# Mutations at the interface of a minibinder with a YmaF family protein

The target is a YmaF family protein from Bacillaceae.

Target sequence: MGFIIGAVKPHHAHLIVAKTSVSHNHFHIINSFTRSVNGNSFDRHFHLFRGVTSYDNKHFHRFYGKTGPAIPLPDGSHYHVFEGETYVNLDEPLKITLGEQEEMDALYPKHNHRFSGKTSDIVGEDPFVNGKSTMNKSSGFK

Starting minibinder sequence: QSILDKVIDRFQDLLTEKAISGEFDEEEIRKELLEIIKSFGVPEDQQEFLADLLMKAQEPLFRSVRNQ

The two are predicted to dock like this:
Amino acid sequence: MGFIIGAVKPHHAHLIVAKTSVSHNHFHIINSFTRSVNGNSFDRHFHLFRGVTSYDNKHFHRFYGKTGPAIPLPDGSHYHVFEGETYVNLDEPLKITLGEQEEMDALYPKHNHRFSGKTSDIVGEDPFVNGKSTMNKSSGFK
Amino acid sequence: QSILDKVIDRFQDLLTEKAISGEFDEEEIRKELLEIIKSFGVPEDQQEFLADLLMKAQEPLFRSVRNQ
């Protein structure tokens, strides 16, 4: 019963999307899936999240954080508020350019960016089941 | 901790490692993600679907790298 139909109890996650503050004349996109939690709209749970920003201005930033507590919506779902700062920019040059010699760029000053936003409401059930649920809401195990 | 949560954790570690190293190859990352998914015992008939879902959730990141 467990693995094929997902977790024993309902788990959910949220999508985090934000545009960071402008720093050093650019910004990045935060886009991450939170860790899943077995919680509801009224228990004040939070989600941890982490990831890397979009590659802009020839670098990434790492980020980690946790959301604030669940904030109920009228339809029975919920969302969270989040805020944070990225870590400083990563030092290593990107090595994806096939056949091209890496160009020595101007030195990037160390910096970071602030970000904040609201999560999506609940992204379905366990993604094993919910990935199919968002395309086809057929199973119903919650 | 759910199996999905374990996969997401390891995937985020993988993305971070690649970003730190600068060796950010989308095709290689997908292959490594599939190995992670397999290692946690995800049923075979769900492995590709889960990999595609997680890769798609990171599309802005991958697109930003491709656009270099």

Nothing here has been tested at the bench: the structures and all changes in binding are a model's predictions.

## Helix 3 and the surface around target Tyr55

Trial 1 introduces Ser21Asn, Gln46Lys and Ser64Ile into the starting binder, and predicted affinity decreases sharply. The variant cannot be placed reliably on the target, so only the old contacts offer clues. Binder Ser21 and Gln46 merely graze the surface, whereas Ser64 lies against target Ser54 and Tyr55 and hydrogen-bonds to the Tyr55 backbone. Isoleucine is bulkier and has no hydroxyl, which may contribute to the loss.

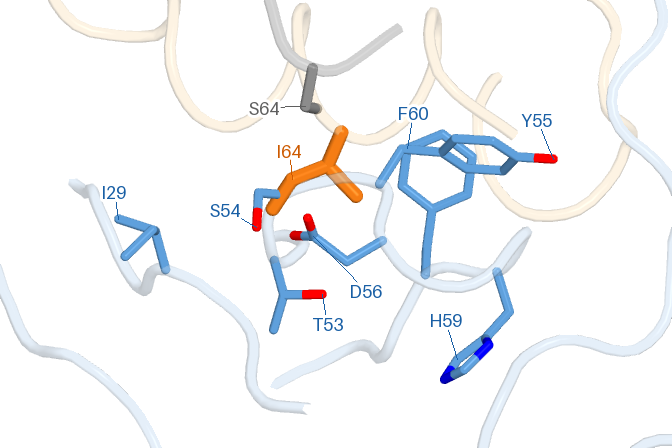
Ser64Ile overlaid on the earlier pose near target Ser54, Tyr55 and Phe60, with the old side chain gray, the new one orange and target residues blue. Throughout, dashed lines are the polar contacts of just the one model drawn; only those that persist from model to model count as bonds in the text.

Trial 2 combines Val42Phe, Pro43Ile and Ser64Asn, giving much lower predicted affinity and no dependable complex. Phenylalanine may crowd target Phe128, which binder Val42 touches, and removing proline may loosen the loop. Asparagine keeps position 64 polar but may not reproduce serine's short reach to the target backbone.

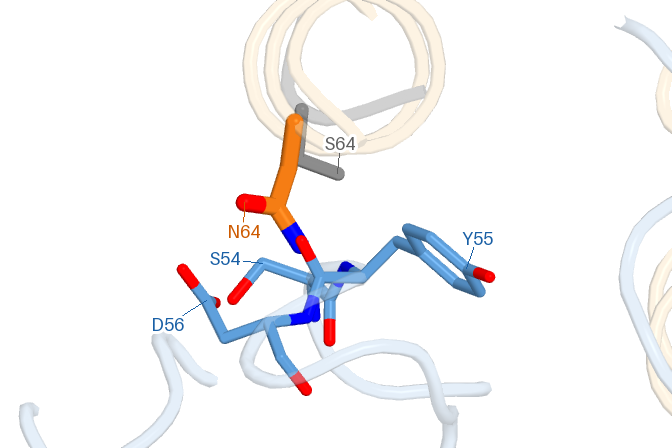
Ser64Asn overlaid on the earlier pose beside target Ser54, Tyr55 and Asp56.

With Ile3Leu, Ala19Val and Ser21Arg in trial 3, predicted affinity decreases. Binder position 3 leaves target Phe128, and Arg21 finds no lasting partner. Val19 keeps alanine's contacts with target Val52 and Phe60, but the binder shifts: its Leu61 and Val65 lose that ring, although its Gln68 gains a hydrogen bond to the target Tyr55 backbone. Valine's extra bulk may displace its neighbours.

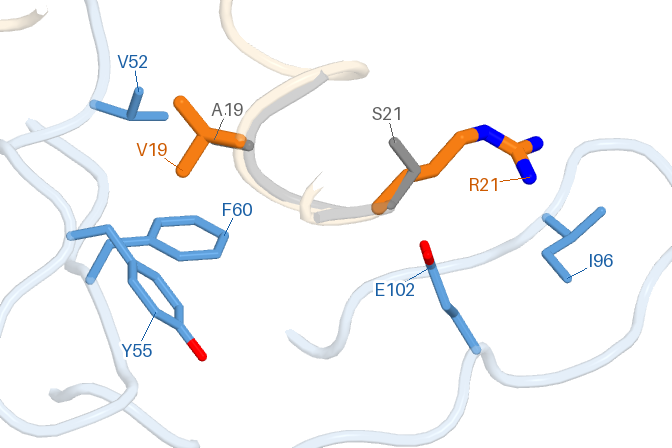
Ala19Val and Ser21Arg near target Val52, Phe60 and Ile96, with the old binder overlaid on the new pose.

Trial 4 tests Phe24Arg, Leu53Met and Leu61Tyr, and predicted affinity is lower. Binder Met53 reaches target Val123, but Arg24 gives up target Phe60, and Tyr61 retains target Ser54 while losing Val52 and Phe60. As the binder moves, its Ala19 also leaves that ring, suggesting that the new contact cannot make up for uncovering this hydrophobic patch.

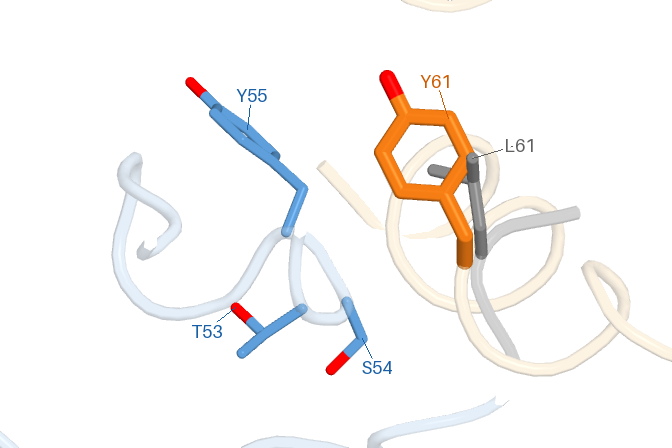
Leu61Tyr beside target Thr53, Ser54 and Tyr55, with the old binder overlaid on the new pose.

## Target Phe128, Phe33 and the stretch from Arg50 to Phe60

Trial 5 makes Leu4Arg, Asp13Trp and Leu50Tyr. Predicted affinity decreases greatly, and the binder's placement becomes uncertain. Tryptophan cannot replace the salt bridge from binder Asp13 to target Arg50. The leucines, which rest on target Pro127 and Phe128, give way to larger, more polar residues that may suit those nonpolar partners poorly.

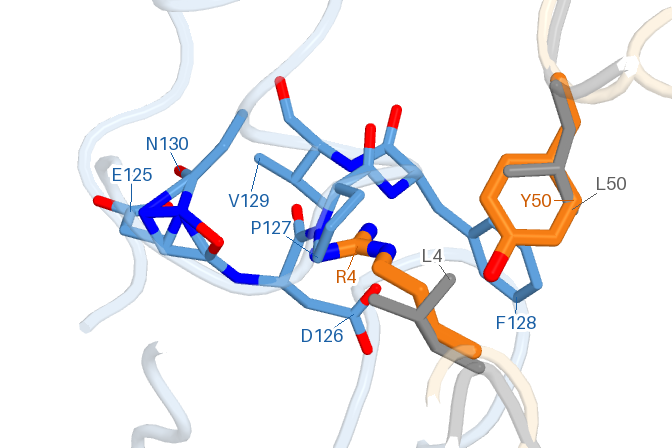
Leu4Arg and Leu50Tyr overlaid on the earlier pose around target Pro127 and Phe128.

Leu4Ile, Phe49Asn and Leu61Ala, in trial 6, leave predicted affinity far lower, with no reliable bound structure. Alanine is probably too short to span target Val52, Ser54 and Phe60 as binder Leu61 does. Asparagine also removes the ring that meets target Met135, so lost hydrophobic contact is plausible at either site.

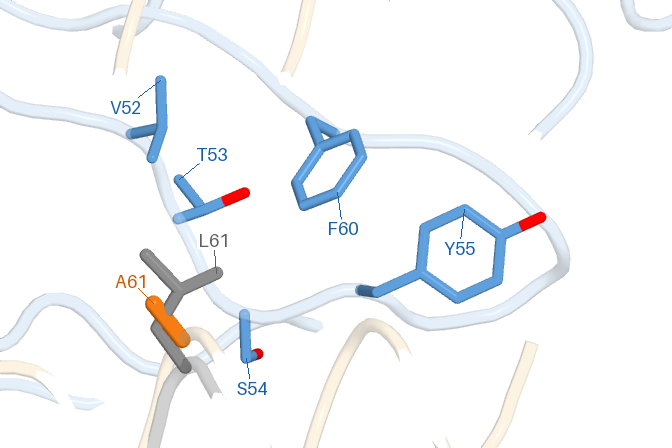
Leu61Ala overlaid on the earlier pose near target Val52, Ser54 and Phe60.

In trial 7, Phe24Val, Pro43Ala and Ala57Lys bring a large decrease in predicted affinity. The new contacts are unresolved, but binder Ala57 originally sits against target Phe33, where a long, charged lysine may not fit. Valine at binder position 24 also offers target Phe60 less surface than phenylalanine does.

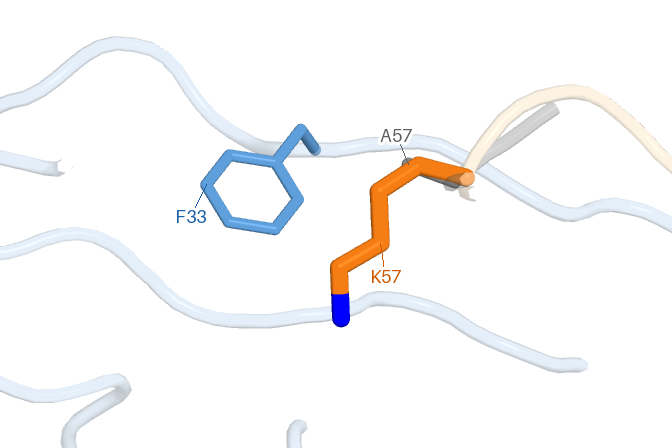
Ala57Lys overlaid on the earlier pose against target Phe33.

Trial 8 carries Asp13Glu, Leu61Lys and Ser64Arg, and predicted affinity is much lower. No clear binding arrangement emerges. Glutamate preserves the charge facing target Arg50, though with a longer reach. The other mutations seem more disruptive, putting a charge beside target Val52 and Phe60 and a bulky side chain against Ser54 and Tyr55.

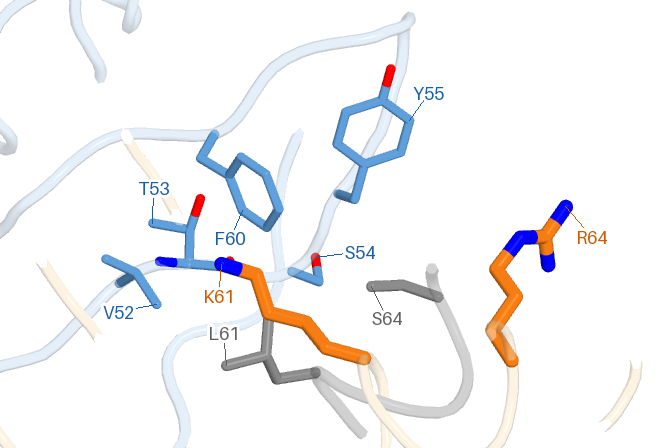
Leu61Lys and Ser64Arg overlaid on the earlier pose near target Val52, Tyr55 and Phe60.

After Asp9Asn, Asp13His and Leu61Ile in trial 9, predicted affinity decreases steeply and the complex is poorly defined. Binder Asp9 forms salt bridges with target Arg35 and Arg50, and binder Asp13 also pairs with the latter. Removing both negative charges could explain the result, although isoleucine's different branching may also disturb packing against target Val52 and Phe60.

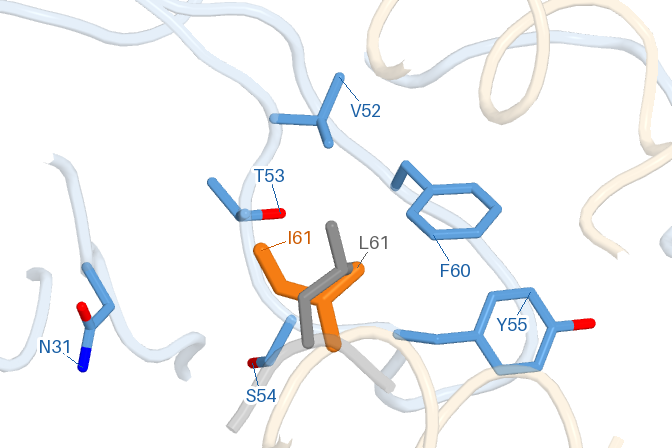
Leu61Ile overlaid on the earlier pose among target Asn31, Val52 and Phe60.

## Helix 1, the adjoining loop and their neighbours

Trial 10 brings together Ser21Met, Gly22Pro and Leu50Ala; predicted affinity is far lower, without a trustworthy placement. The backbone of binder Gly22 hydrogen-bonds to that of target Lys95, and rigid proline may force the loop into another shape. Alanine meanwhile removes most of the side chain that meets target Phe128.

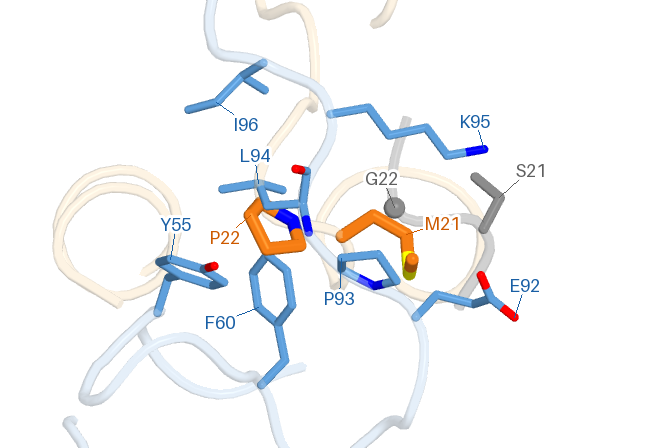
Gly22Pro and Ser21Met overlaid on the earlier pose near target Glu92, Pro93 and Lys95.

Trial 11 introduces Ser2Phe, Thr16Ile and Gln46Lys, and predicted affinity increases greatly. Where binder Thr16 touches target Arg62, Ile16 lies over target Arg50 and Gly51. A nonpolar side chain plausibly suits arginine's aliphatic stem and the open surface above glycine. Binder Phe2 keeps the contact with target His11, and binder Lys46 settles against target Phe128, although binder positions 2 and 5 lose their hydrogen bonds to target Ser36. No mutation can be credited alone, and all three are carried forward as the current lead.

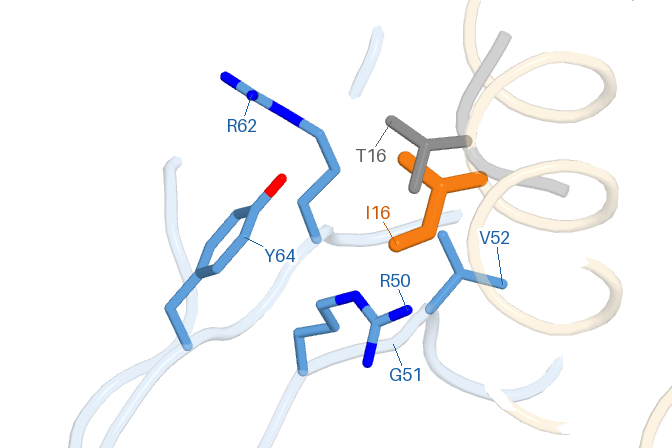
Thr16Ile among target Arg50, Gly51, Val52 and Arg62.

Adding Pro43Ile, Leu61Val and Ser64Met in trial 12 makes predicted affinity much lower than the current lead's and leaves the docking uncertain. Valine shortens the side chain reaching target Val52 and Phe60, while methionine removes the hydroxyl beside the target Tyr55 backbone. Both fit the inference that this end of helix 3 is sensitive to shape.

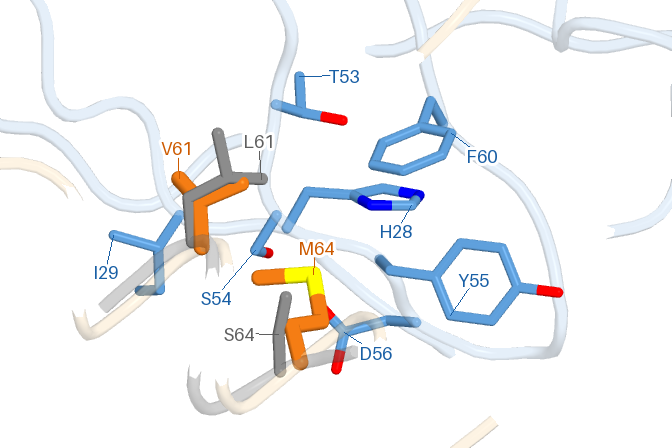
Ser64Met and Leu61Val overlaid on the earlier pose near target Ser54, Tyr55 and Phe60.

Trial 13 tests Ile8Val, Ala19Asp and Leu53Asp. Predicted affinity decreases sharply, and no credible complex results. Binder Ala19 nestles against target Val52 and Phe60, where a carboxylate would probably shed water without finding a partner. Valine may also weaken the contact with target Phe33, while binder Leu53 has no persistent contact to lose.

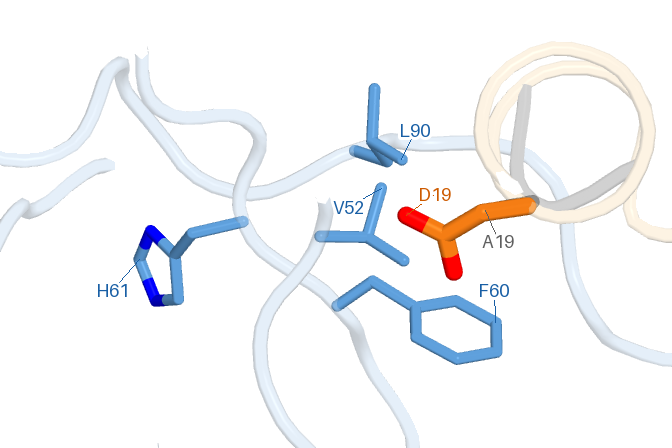
Ala19Asp overlaid on the earlier pose beside target Val52 and Phe60.

With Leu4Tyr, Ile20Ala and Leu53Ile in trial 14, predicted affinity is far lower. Binder Tyr4 still meets target Pro127, and position 53 stays off the interface. Ala20, however, loses isoleucine's contacts with target Arg62 and Leu90, and the shifted binder loses the hydrogen bond from its Gly22 to target Lys95. Reduced packing at position 20 is a plausible cause, though it is not isolated.

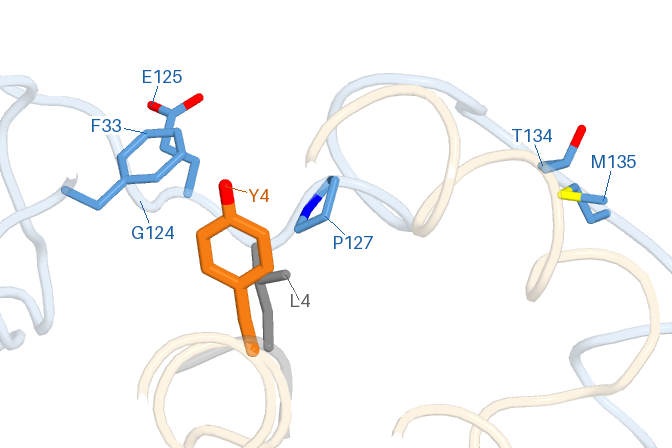
Leu4Tyr near target Phe33, Pro127 and Met135.

Trial 15 makes Phe24His, Pro43Val and Lys46Leu, with a large decrease in predicted affinity. Histidine is a more polar partner for target Phe60, leucine replaces the lysine lying against target Phe128, and valine may alter the binder's loop. With no reliable structure for the variant, the contacts cannot distinguish these explanations.

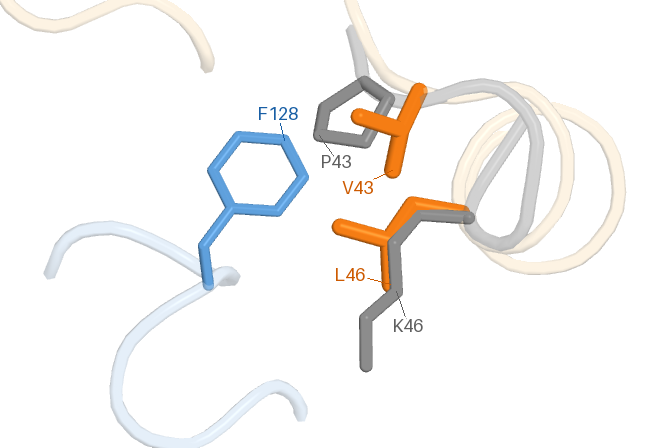
Lys46Leu and Pro43Val overlaid on the earlier pose near target Phe128.

## Across the site, from target Tyr55 to His11

Trial 16 combines Gln12Leu, Glu23Gln and Val65Tyr, and predicted affinity is higher. Binder Tyr65 keeps valine's contacts with target Tyr55 and Phe60, adds target Ser54, and hydrogen-bonds to the target Thr53 backbone. A ring tipped with a hydroxyl seems well matched to aromatic side chains beside an accessible backbone. Binder Leu12 gives up hydrogen bonds to target Ser32 and Phe33 and lies against Phe33 and Arg50.

The binder shifts, bringing its Phe11 and Gln58 onto target Phe33, while Gln58 loses a hydrogen bond to target Asn31. Binder Gly22 and Gln23 release target Lys95, and binder Phe24 leaves target Phe60, so those loop contacts appear dispensable here. The variant, with all three mutations, becomes the current lead.

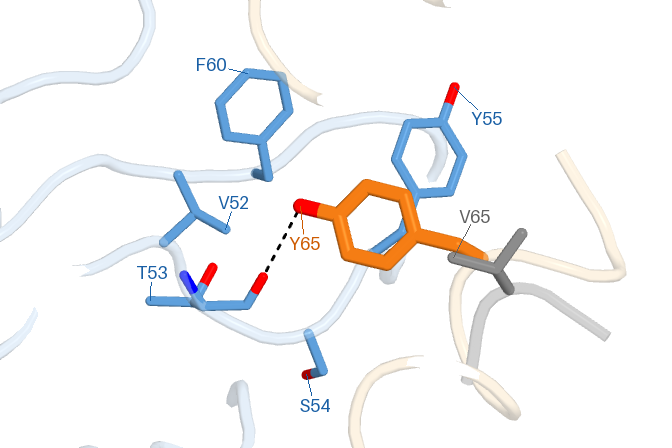
Val65Tyr among target Thr53, Ser54, Tyr55 and Phe60, with the old binder overlaid on the new pose.

Leu4Met, Asp9Tyr and Gln58Ile follow in trial 17, where predicted affinity decreases greatly and the bound arrangement is unclear. Tyrosine cannot maintain the salt bridges from binder Asp9 to target Arg35 and Arg50, again suggesting a need for negative charge. Altered packing of binder position 4 against target Val123, or of position 58 against target Phe33, may also contribute.

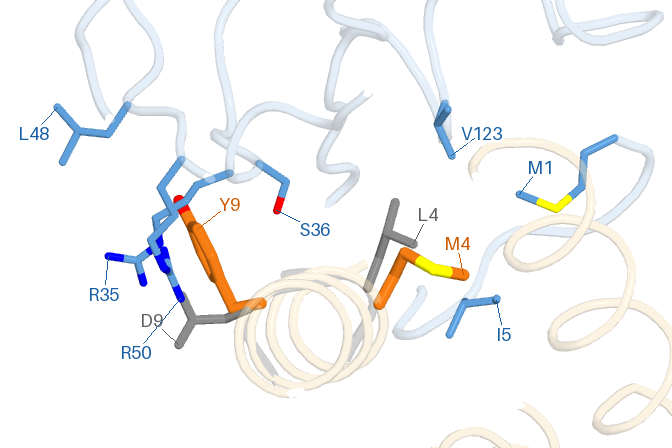
Leu4Met and Asp9Tyr overlaid on the earlier pose near target Arg35, Arg50 and Val123.

Trial 18 introduces Phe2Lys, Leu15Ile and Ile16Val, leaving predicted affinity essentially unchanged. Despite a shift, binder Lys2 retains target His11 while losing target Lys9, and position 15 still only brushes target Val52. Binder Val16 loses target Arg50 but covers Gly51 and Val52, which may be sufficient. The current lead is kept.

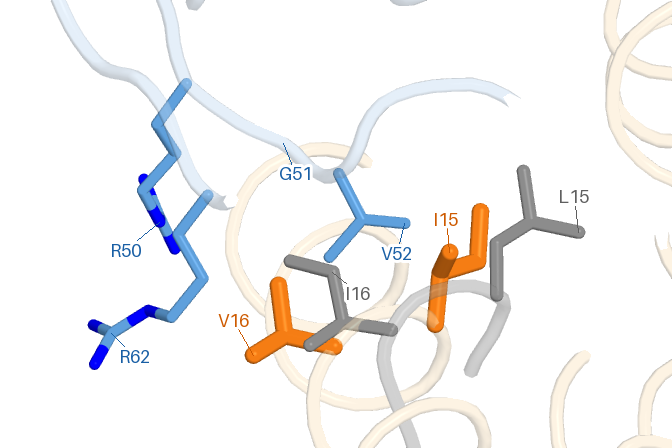
Ile16Val and Leu15Ile beside target Arg50, Gly51 and Val52.

In trial 19, the mutations are Asp5Glu, Phe11Val and Gly22Phe, and predicted affinity increases. Binder Phe22 reaches target Tyr55 and Phe60, where glycine only skims target Leu94, plausibly covering more of the aromatic patch. Binder Glu5 exchanges a salt bridge with target Arg35 and hydrogen bonds with target Ser36 for a hydrogen bond to target His11, while still touching Ser36. Binder Val11 loses target Phe33. After a shift, binder Gln58 and Leu61 engage target Asn31 in place of binder Pro60. The contributions cannot be separated, and all three mutations are retained.

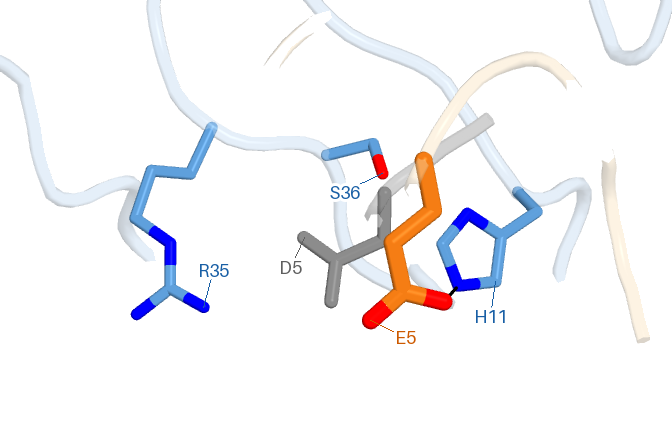
Asp5Glu among target His11, Arg35 and Ser36.

## What the target asks of a binder

The best design is that of trial 19, with much higher predicted affinity than the start. It carries Ser2Phe, Asp5Glu, Phe11Val, Gln12Leu, Thr16Ile, Gly22Phe, Glu23Gln, Gln46Lys and Val65Tyr, and its interface is modelled with confidence.

Final sequence: QFILEKVIDRVLDLLIEKAISFQFDEEEIRKELLEIIKSFGVPEDKQEFLADLLMKAQEPLFRSYRNQ

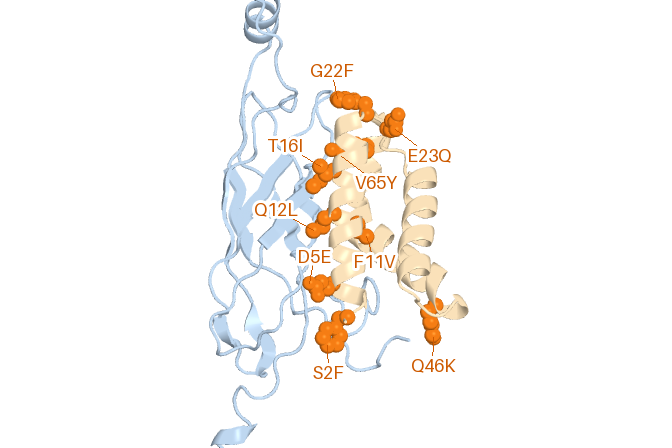
The final complex, with the target pale blue, the binder pale orange and side chains that differ from the start as orange spheres.

Because mutations always come in groups, preferences at single positions remain inferences. The predictions favor close hydrophobic cover of target Val52, Tyr55 and Phe60, supplied by the binder's small Ala19, aliphatic Ile20 and aromatic Phe22 and Tyr65. Binder Ser64 and Tyr65 add hydrogen bonds to the target backbone. Along helix 1, they favor acidic residues at binder positions 9 and 13 opposite target Arg35 and Arg50, with leucine at 12 and isoleucine or valine at 16. On helix 3, they favor a small Ala57 against target Phe33, with binder Gln58 and Leu61 beside target Asn31. Binder position 2 appears more permissive.

The predictions disfavor neutralizing the acidic pair, placing charge at binder positions 19, 57 or 61, shortening Ile20, enlarging Ser64 or putting proline at 22. Every variant that replaces binder Leu61, even with isoleucine or valine, has lower predicted affinity, suggesting that shape matters there as well as hydrophobicity.